Designing a small helical binder for a bacterial low-complexity protein

The target is a low-complexity protein from bacteria, or possibly one domain of it.

Target sequence: MTQLTREEIIKKYENGESFKGLDLSGIDLSYENLKGADFSGADLSEAHLQNANLEGANFKDARLSNAFMFGANLAGTNFENANVSEGNLQDTNLEKANFKNASLFHAKLFGVQAENTNFENANLETGRMKRSNFRNSSFVGANLSCAHLERSDLRDANLDKSNLSGAFLKAAKMENTTMEGANTENLSQ

Starting binder, 65 residues: MSKKLKSLVERYKLYRKYYKKQKEKYRDDPEILRDLQEQNEEMFIQFVKRVGPVEVEEFLDEIED

Here is the predicted structure of the unmutated complex.
Amino acid sequence: MTQLTREEIIKKYENGESFKGLDLSGIDLSYENLKGADFSGADLSEAHLQNANLEGANFKDARLSNAFMFGANLAGTNFENANVSEGNLQDTNLEKANFKNASLFHAKLFGVQAENTNFENANLETGRMKRSNFRNSSFVGANLSCAHLERSDLRDANLDKSNLSGAFLKAAKMENTTMEGANTENLSQ
Amino acid sequence: MSKKLKSLVERYKLYRKYYKKQKEKYRDDPEILRDLQEQNEEMFIQFVKRVGPVEVEEFLDEIED
Repeated sequence: MTQLTREEIIKKYENGESFKGLDLSGIDLSYENLKGADFSGADLSEAHLQNANLEGANFKDARLSNAFMFGANLAGTNFENANVSEGNLQDTNLEKANFKNASLFHAKLFGVQAENTNFENANLETGRMKRSNFRNSSFVGANLSCAHLERSDLRDANLDKSNLSGAFLKAAKMENTTMEGANTENLSQ
Repeated sequence: MSKKLKSLVERYKLYRKYYKKQKEKYRDDPEILRDLQEQNEEMFIQFVKRVGPVEVEEFLDEIED
């Protein structure tokens, strides 16, 4: 069985077709316009999505481990329950994205624009999140143990019930940030 | 050169332009610069894998600014 080609994906997208549940591992869709595309449940492990326009795309339940997404427009995307472990999301627009219950274990998230983003119950353990904008984002119940948040903007973020053990927050902006019930053991500021 | 090959070369050129801008943006952060260097190396490896090492040598002058 052969996987769909880049060209076949583009044709299907132009016809309004869904990619739900497909095996797209390793596919190169970098720089493509795939706004609103449905990749729910797809295997996009090791995919090349860098600098793509994926605004509003649906990645619910998708596998994106080790995917390259740097520079992509991911505003308004749905990553609920997705596996994005070790993904490269640096320099992405994540405004209003949904990562509820997602794994972002050891993901590269430096330089992201993630205002109003939902990370509720996400696994962000050892995430590399420096110099990022997380204003008004929810991390309720998230695992941020040993995450690198240095120089990030967390103003108005909700970190209630999160695990911040061992996290690095030096020079982070924290005005109006809440941390009710958070684990702050060994937090580095 | 095939249409597929031309597309791969053009996308790699766009990546190189992006990489240079990112190095400048984060020039004061050695940890981020190290991450960017690893990314650059990995993107080159993937480019060579997709194009072929002989074909890459034909385009080296075009992709090294």

The target's site is built almost entirely from loops. Y31, H48, F68, F70 and F110 offer rings, D28 and D91 carry negative charge, and K108, R128, K130, R131 and R151 form a positive patch. The binder meets it with two helices and their connecting loop. Both chains have a D28, so watch whose is meant.

Every structure and outcome here is a computed prediction, untested by experiment. Each step edits the running best, initially the starting binder, and is compared with it.

1. What happens with D28S+D35P? The binder's loop residue D28 forms a salt bridge with target R131, while D35, in the second helix, lies against F110 and pairs with R128. The variant comes out behind in the prediction and is dropped. P35 still meets F110, but both salt bridges vanish, and binder Q39 loses its hydrogen bond to Q90. Removing acids beside a positive patch probably hurts, and proline may also distort the helix.

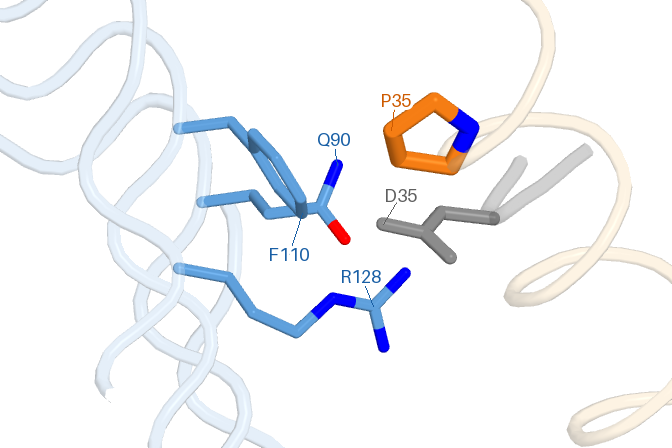
D35P near target Q90, F110 and R128, with the old side chain gray, the new one orange and target residues blue. In every panel, a dashed line is a polar contact in that particular model; the text counts only contacts that most of the models share.

2. How about Q46F alone? The binder's Q46, in the second helix, rests against target H48. This edit comes out ahead in the prediction and becomes the running best. F46 keeps the H48 contact and also reaches target D28. A broad, nonpolar ring plausibly covers this surface better than a flexible amide.

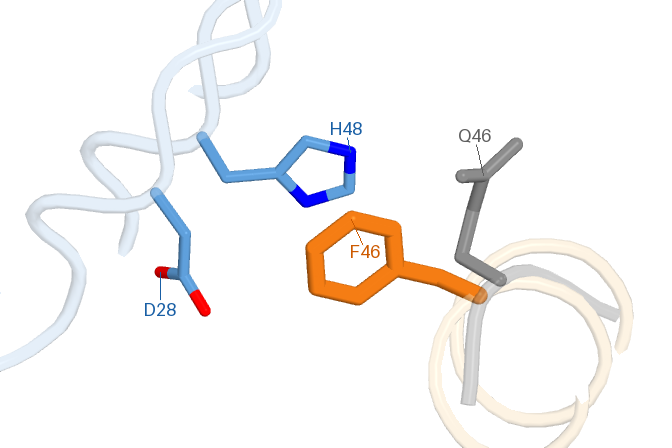
Q46F with target D28 and H48.

3. Where does D28T+L36F lead? Binder D28 pairs with target R131, and L36, in the second helix, leans on F110. The prediction puts this variant far behind. T28 only grazes R131 and R151, F36 meets Q90 instead of F110, and binder Y26 also loses F110. The missing charge, the added bulk or both could be responsible.

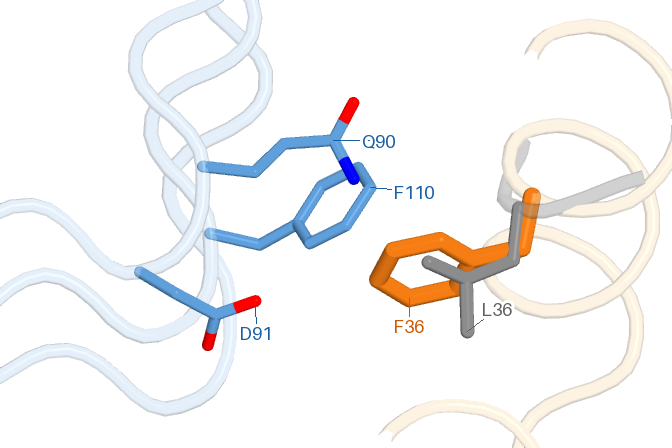
L36F with target Q90, D91 and F110.

4. What do you expect from R11M+E31I? In the binder's first helix, R11 pairs with target D28, hydrogen-bonds to S30 and lies against Y31 and the like-charged R6. E31, in the second helix, pairs with target K130. The variant comes out far behind, and the prediction cannot place it reliably on the target. New contacts therefore cannot be read, but neither nonpolar replacement can form a salt bridge, so anchors at opposite ends of the site are probably lost together.

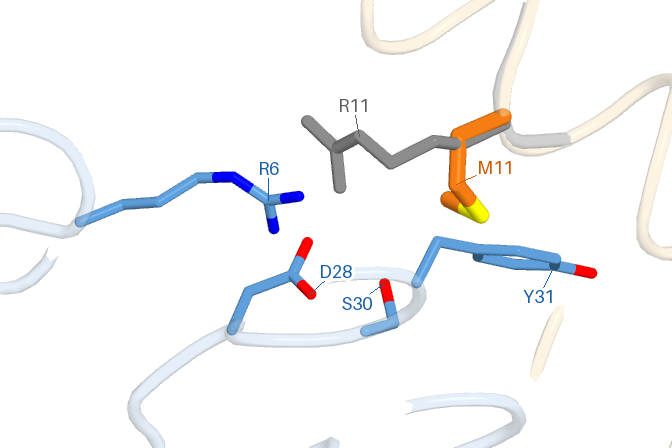
R11M, with the variant overlaid on the earlier design's pose, beside target R6, D28, S30 and Y31.

5. Next, what of Q39N+F46V? The binder's Q39, in the second helix, lies on target F70 and hydrogen-bonds to Q90, while F46 covers target D28 and H48. This pair falls behind in the prediction. N39 merely brushes F68, F70 and N88, and V46 retains only H48. Both replacements are smaller, so lost reach is a likely explanation.

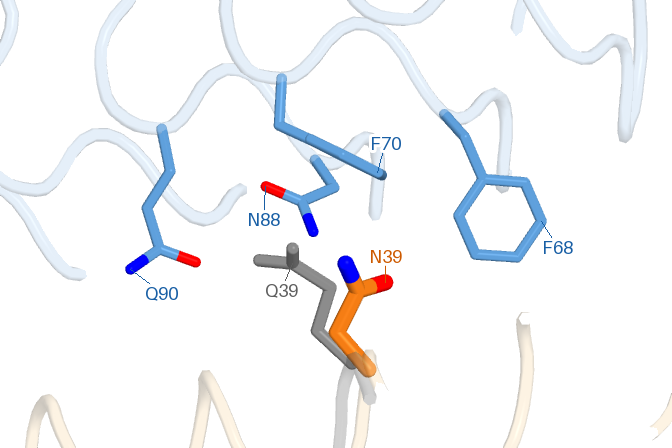
Q39N with target F68, F70, N88 and Q90.

6. And if the rings change, as in Y26H+F46Y? Binder Y26, at the end of the first helix, sits against target F110 and R131, and F46 against target D28 and H48. The result is far behind the running best. Neither new ring holds a lasting contact, and the binder also loses hydrogen bonds to Y31 and D91 and its salt bridge from D28 to R131. Such scattered losses suggest a shifted binder, though either the smaller histidine or the added hydroxyl could be the trigger.

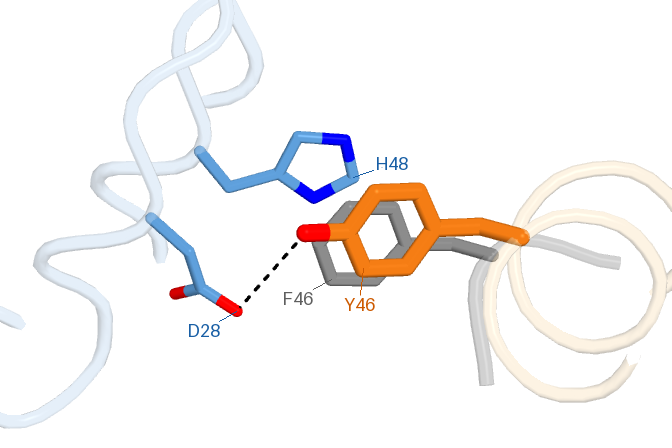
F46Y with target D28 and H48.

7. How does E38Y+Q39W fare? These neighbors in the binder's second helix both touch the target, E38 pairing with K108 and Q39 meeting F70 and Q90. They come out far behind in the prediction. Y38 finds no stable partner, W39 turns to F68 and K108, and binder E42 loses F68. The large rings seem to displace useful contacts, although their separate effects are unknown.

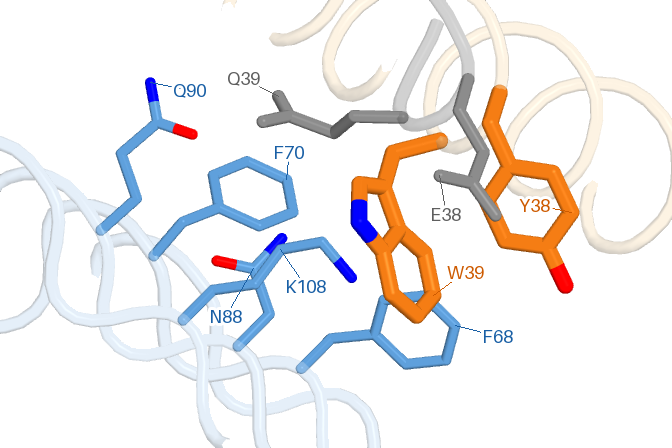
E38Y+Q39W with target F68, F70, N88, Q90 and K108.

8. What does E31D do? The binder's E31 forms a salt bridge with target K130. The prediction comes out about level, so the running best keeps E31. D31 makes the same bridge, and binder D35 now also rests against R128. A flexible lysine can presumably accommodate either length of acid.

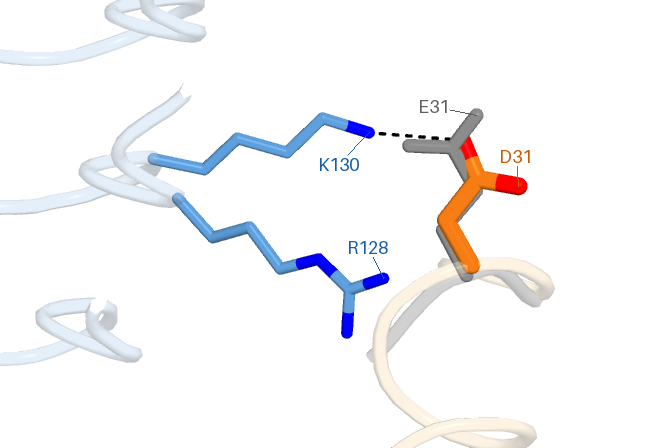
E31D with target R128 and K130.

9. What about L8K+E31F? Binder L8, in the first helix, hardly reaches target D28, while E31 pairs with K130. Here the variant lands far behind. K8 gains no steady partner, even with that acid nearby, and F31 only skims K130. Losing the salt bridge is a likely cost, consistent with steps 4 and 8, but the lysine may contribute too.

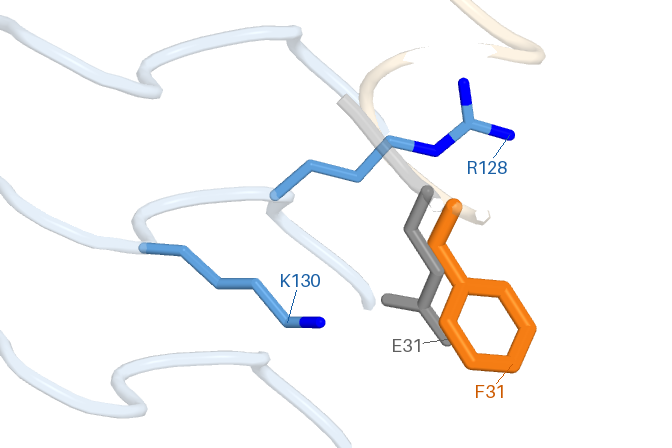
E31F with target R128 and K130.

10. How would you place E31D+Q39E? Binder E31 pairs with target K130, and Q39 touches F70 and hydrogen-bonds to Q90. In the prediction, the pair comes out behind. D31 keeps its bridge, and E39 keeps the old contacts while adding a hydrogen bond to N88. Since E31D alone changes little, suspicion falls on Q39E. The contacts do not explain the setback, but partly burying a charge beside F70 may cost more than new hydrogen bonds repay.

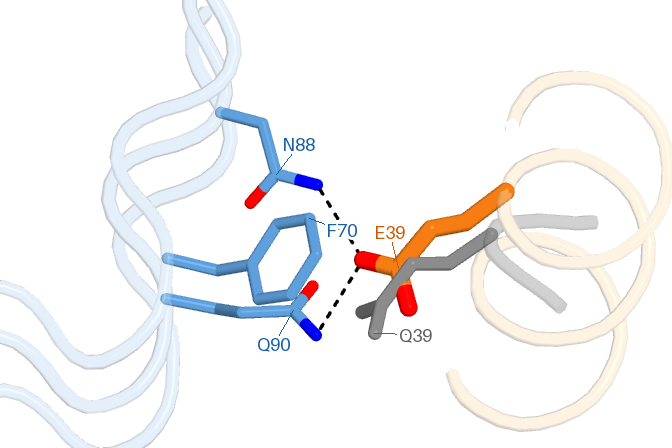
Q39E with target F70, N88 and Q90.

11. What follows from L14M? The binder's L14, in the first helix, lies against target Y31. The variant comes out roughly even, and L14 stays. Methionine makes the same contact, and being similarly sized and nonpolar, it probably serves the ring equally well.

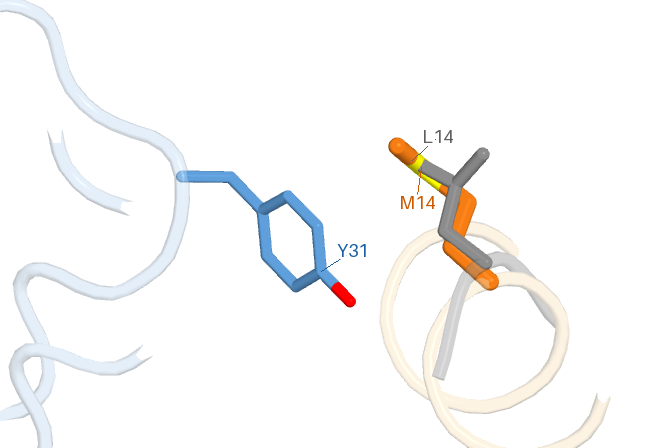
L14M with target Y31.

12. Where does Y18F+I45A land? Binder Y18, in the first helix, covers target F70 and G71 and hydrogen-bonds to D91, whereas I45, in the second, has no persistent target contact. This variant comes out ahead in the prediction, and both edits join Q46F in the running best. F18 keeps F70 and G71 but gives up the hydrogen bond, while binder Y26 now touches and hydrogen-bonds to D91. A45 remains out of contact. Removing the hydroxyl may free D91 for Y26, or alanine may favor the helix, so neither edit can claim the gain alone.

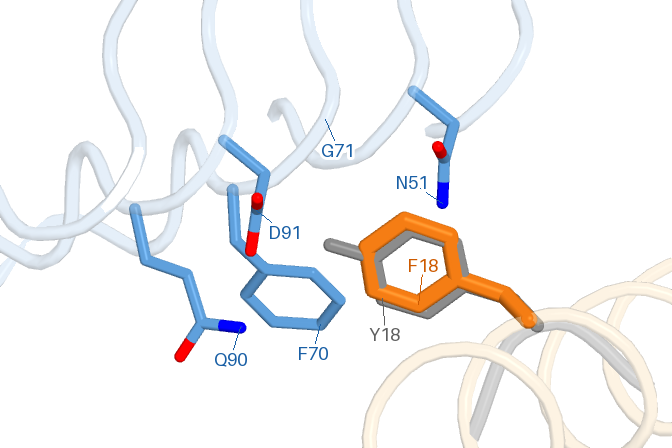
Y18F with target N51, F70, G71, Q90 and D91.

13. What comes of E38L+F46D? Binder E38 now only brushes target K108, and F46 still spans target D28 and H48. The prediction places the variant behind. L38 has no lasting contact, and D46 holds only H48. Aspartate covers less surface and may be repelled by the target's D28, though losing the acid near K108 could also matter.

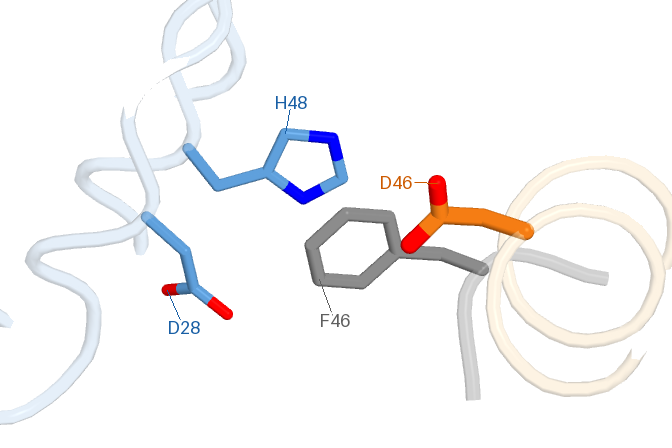
F46D with target D28 and H48.

14. And L14V? Binder L14 again starts against target Y31. Valine comes out behind in the prediction. It still touches Y31, so the contacts alone give no reason. Compared with leucine and methionine, it is shorter and less comfortable in a helix, and either property could account for the difference.

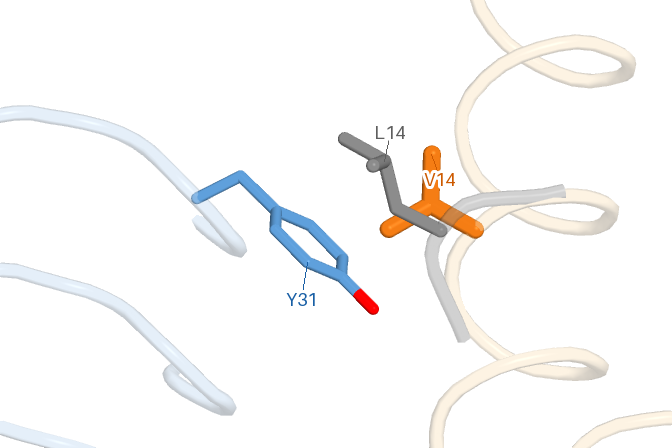
L14V with target Y31.

15. What does E42A bring? The binder's E42, in the second helix, lies against target F68. This edit leaves the design behind the running best. A42 no longer holds F68, and binder R50 loses its salt bridge to target D28, although Q39 gains a hydrogen bond to N88. Glutamate's carbon chain probably supplies packing that alanine is too short to provide.

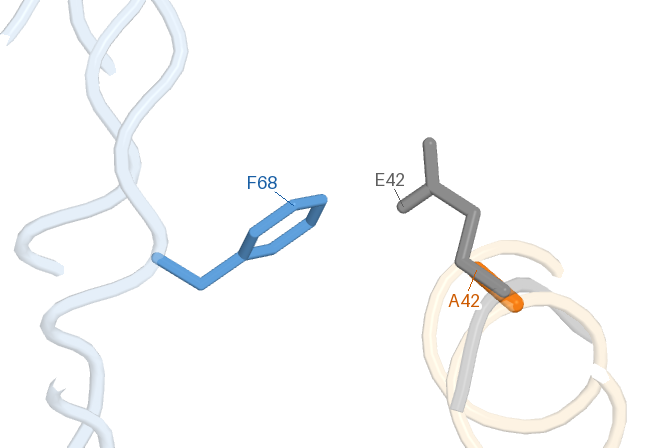
E42A with target F68.

The overall best is the design from step 12, carrying Y18F+I45A+Q46F. It comes out far ahead of the start, with a confidently predicted interface.

Final sequence: MSKKLKSLVERYKLYRKFYKKQKEKYRDDPEILRDLQEQNEEMFAFFVKRVGPVEVEEFLDEIED

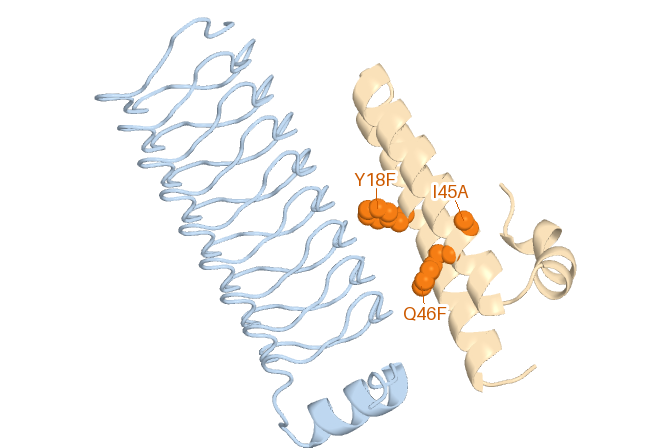
The final complex, with the target pale blue, the binder pale orange and the side chains changed from the start as orange spheres.

So what does this target want? The predictions favor acids at binder positions 28, 29, 31 and 35, facing the target's R128, K130, R131 and R151, with either acid serving at 31. At the other end, binder R11 and R50 pair with target D28. Most of the evidence on these charges comes from paired edits or from contacts alone.

Between them, the predictions favor covering the target's rings: leucine or methionine at binder position 14 for Y31, Y15 and F18 for F70, Y26 and I32 for F110, and E42 and M43 for F68. A neutral glutamine at 39 suits F70 and Q90. Phenylalanine at 46, over H48, is the one gain traced to a single edit, while F18 is supported only together with A45.

The predictions argue against shortening the binder's side chains at 14 or 42, and probably against a charge at 39. With less certainty about individual blame, they also disfavor removing salt bridges, putting proline in the second helix, crowding large rings into 36, 38 or 39, and replacing Y26 or F46.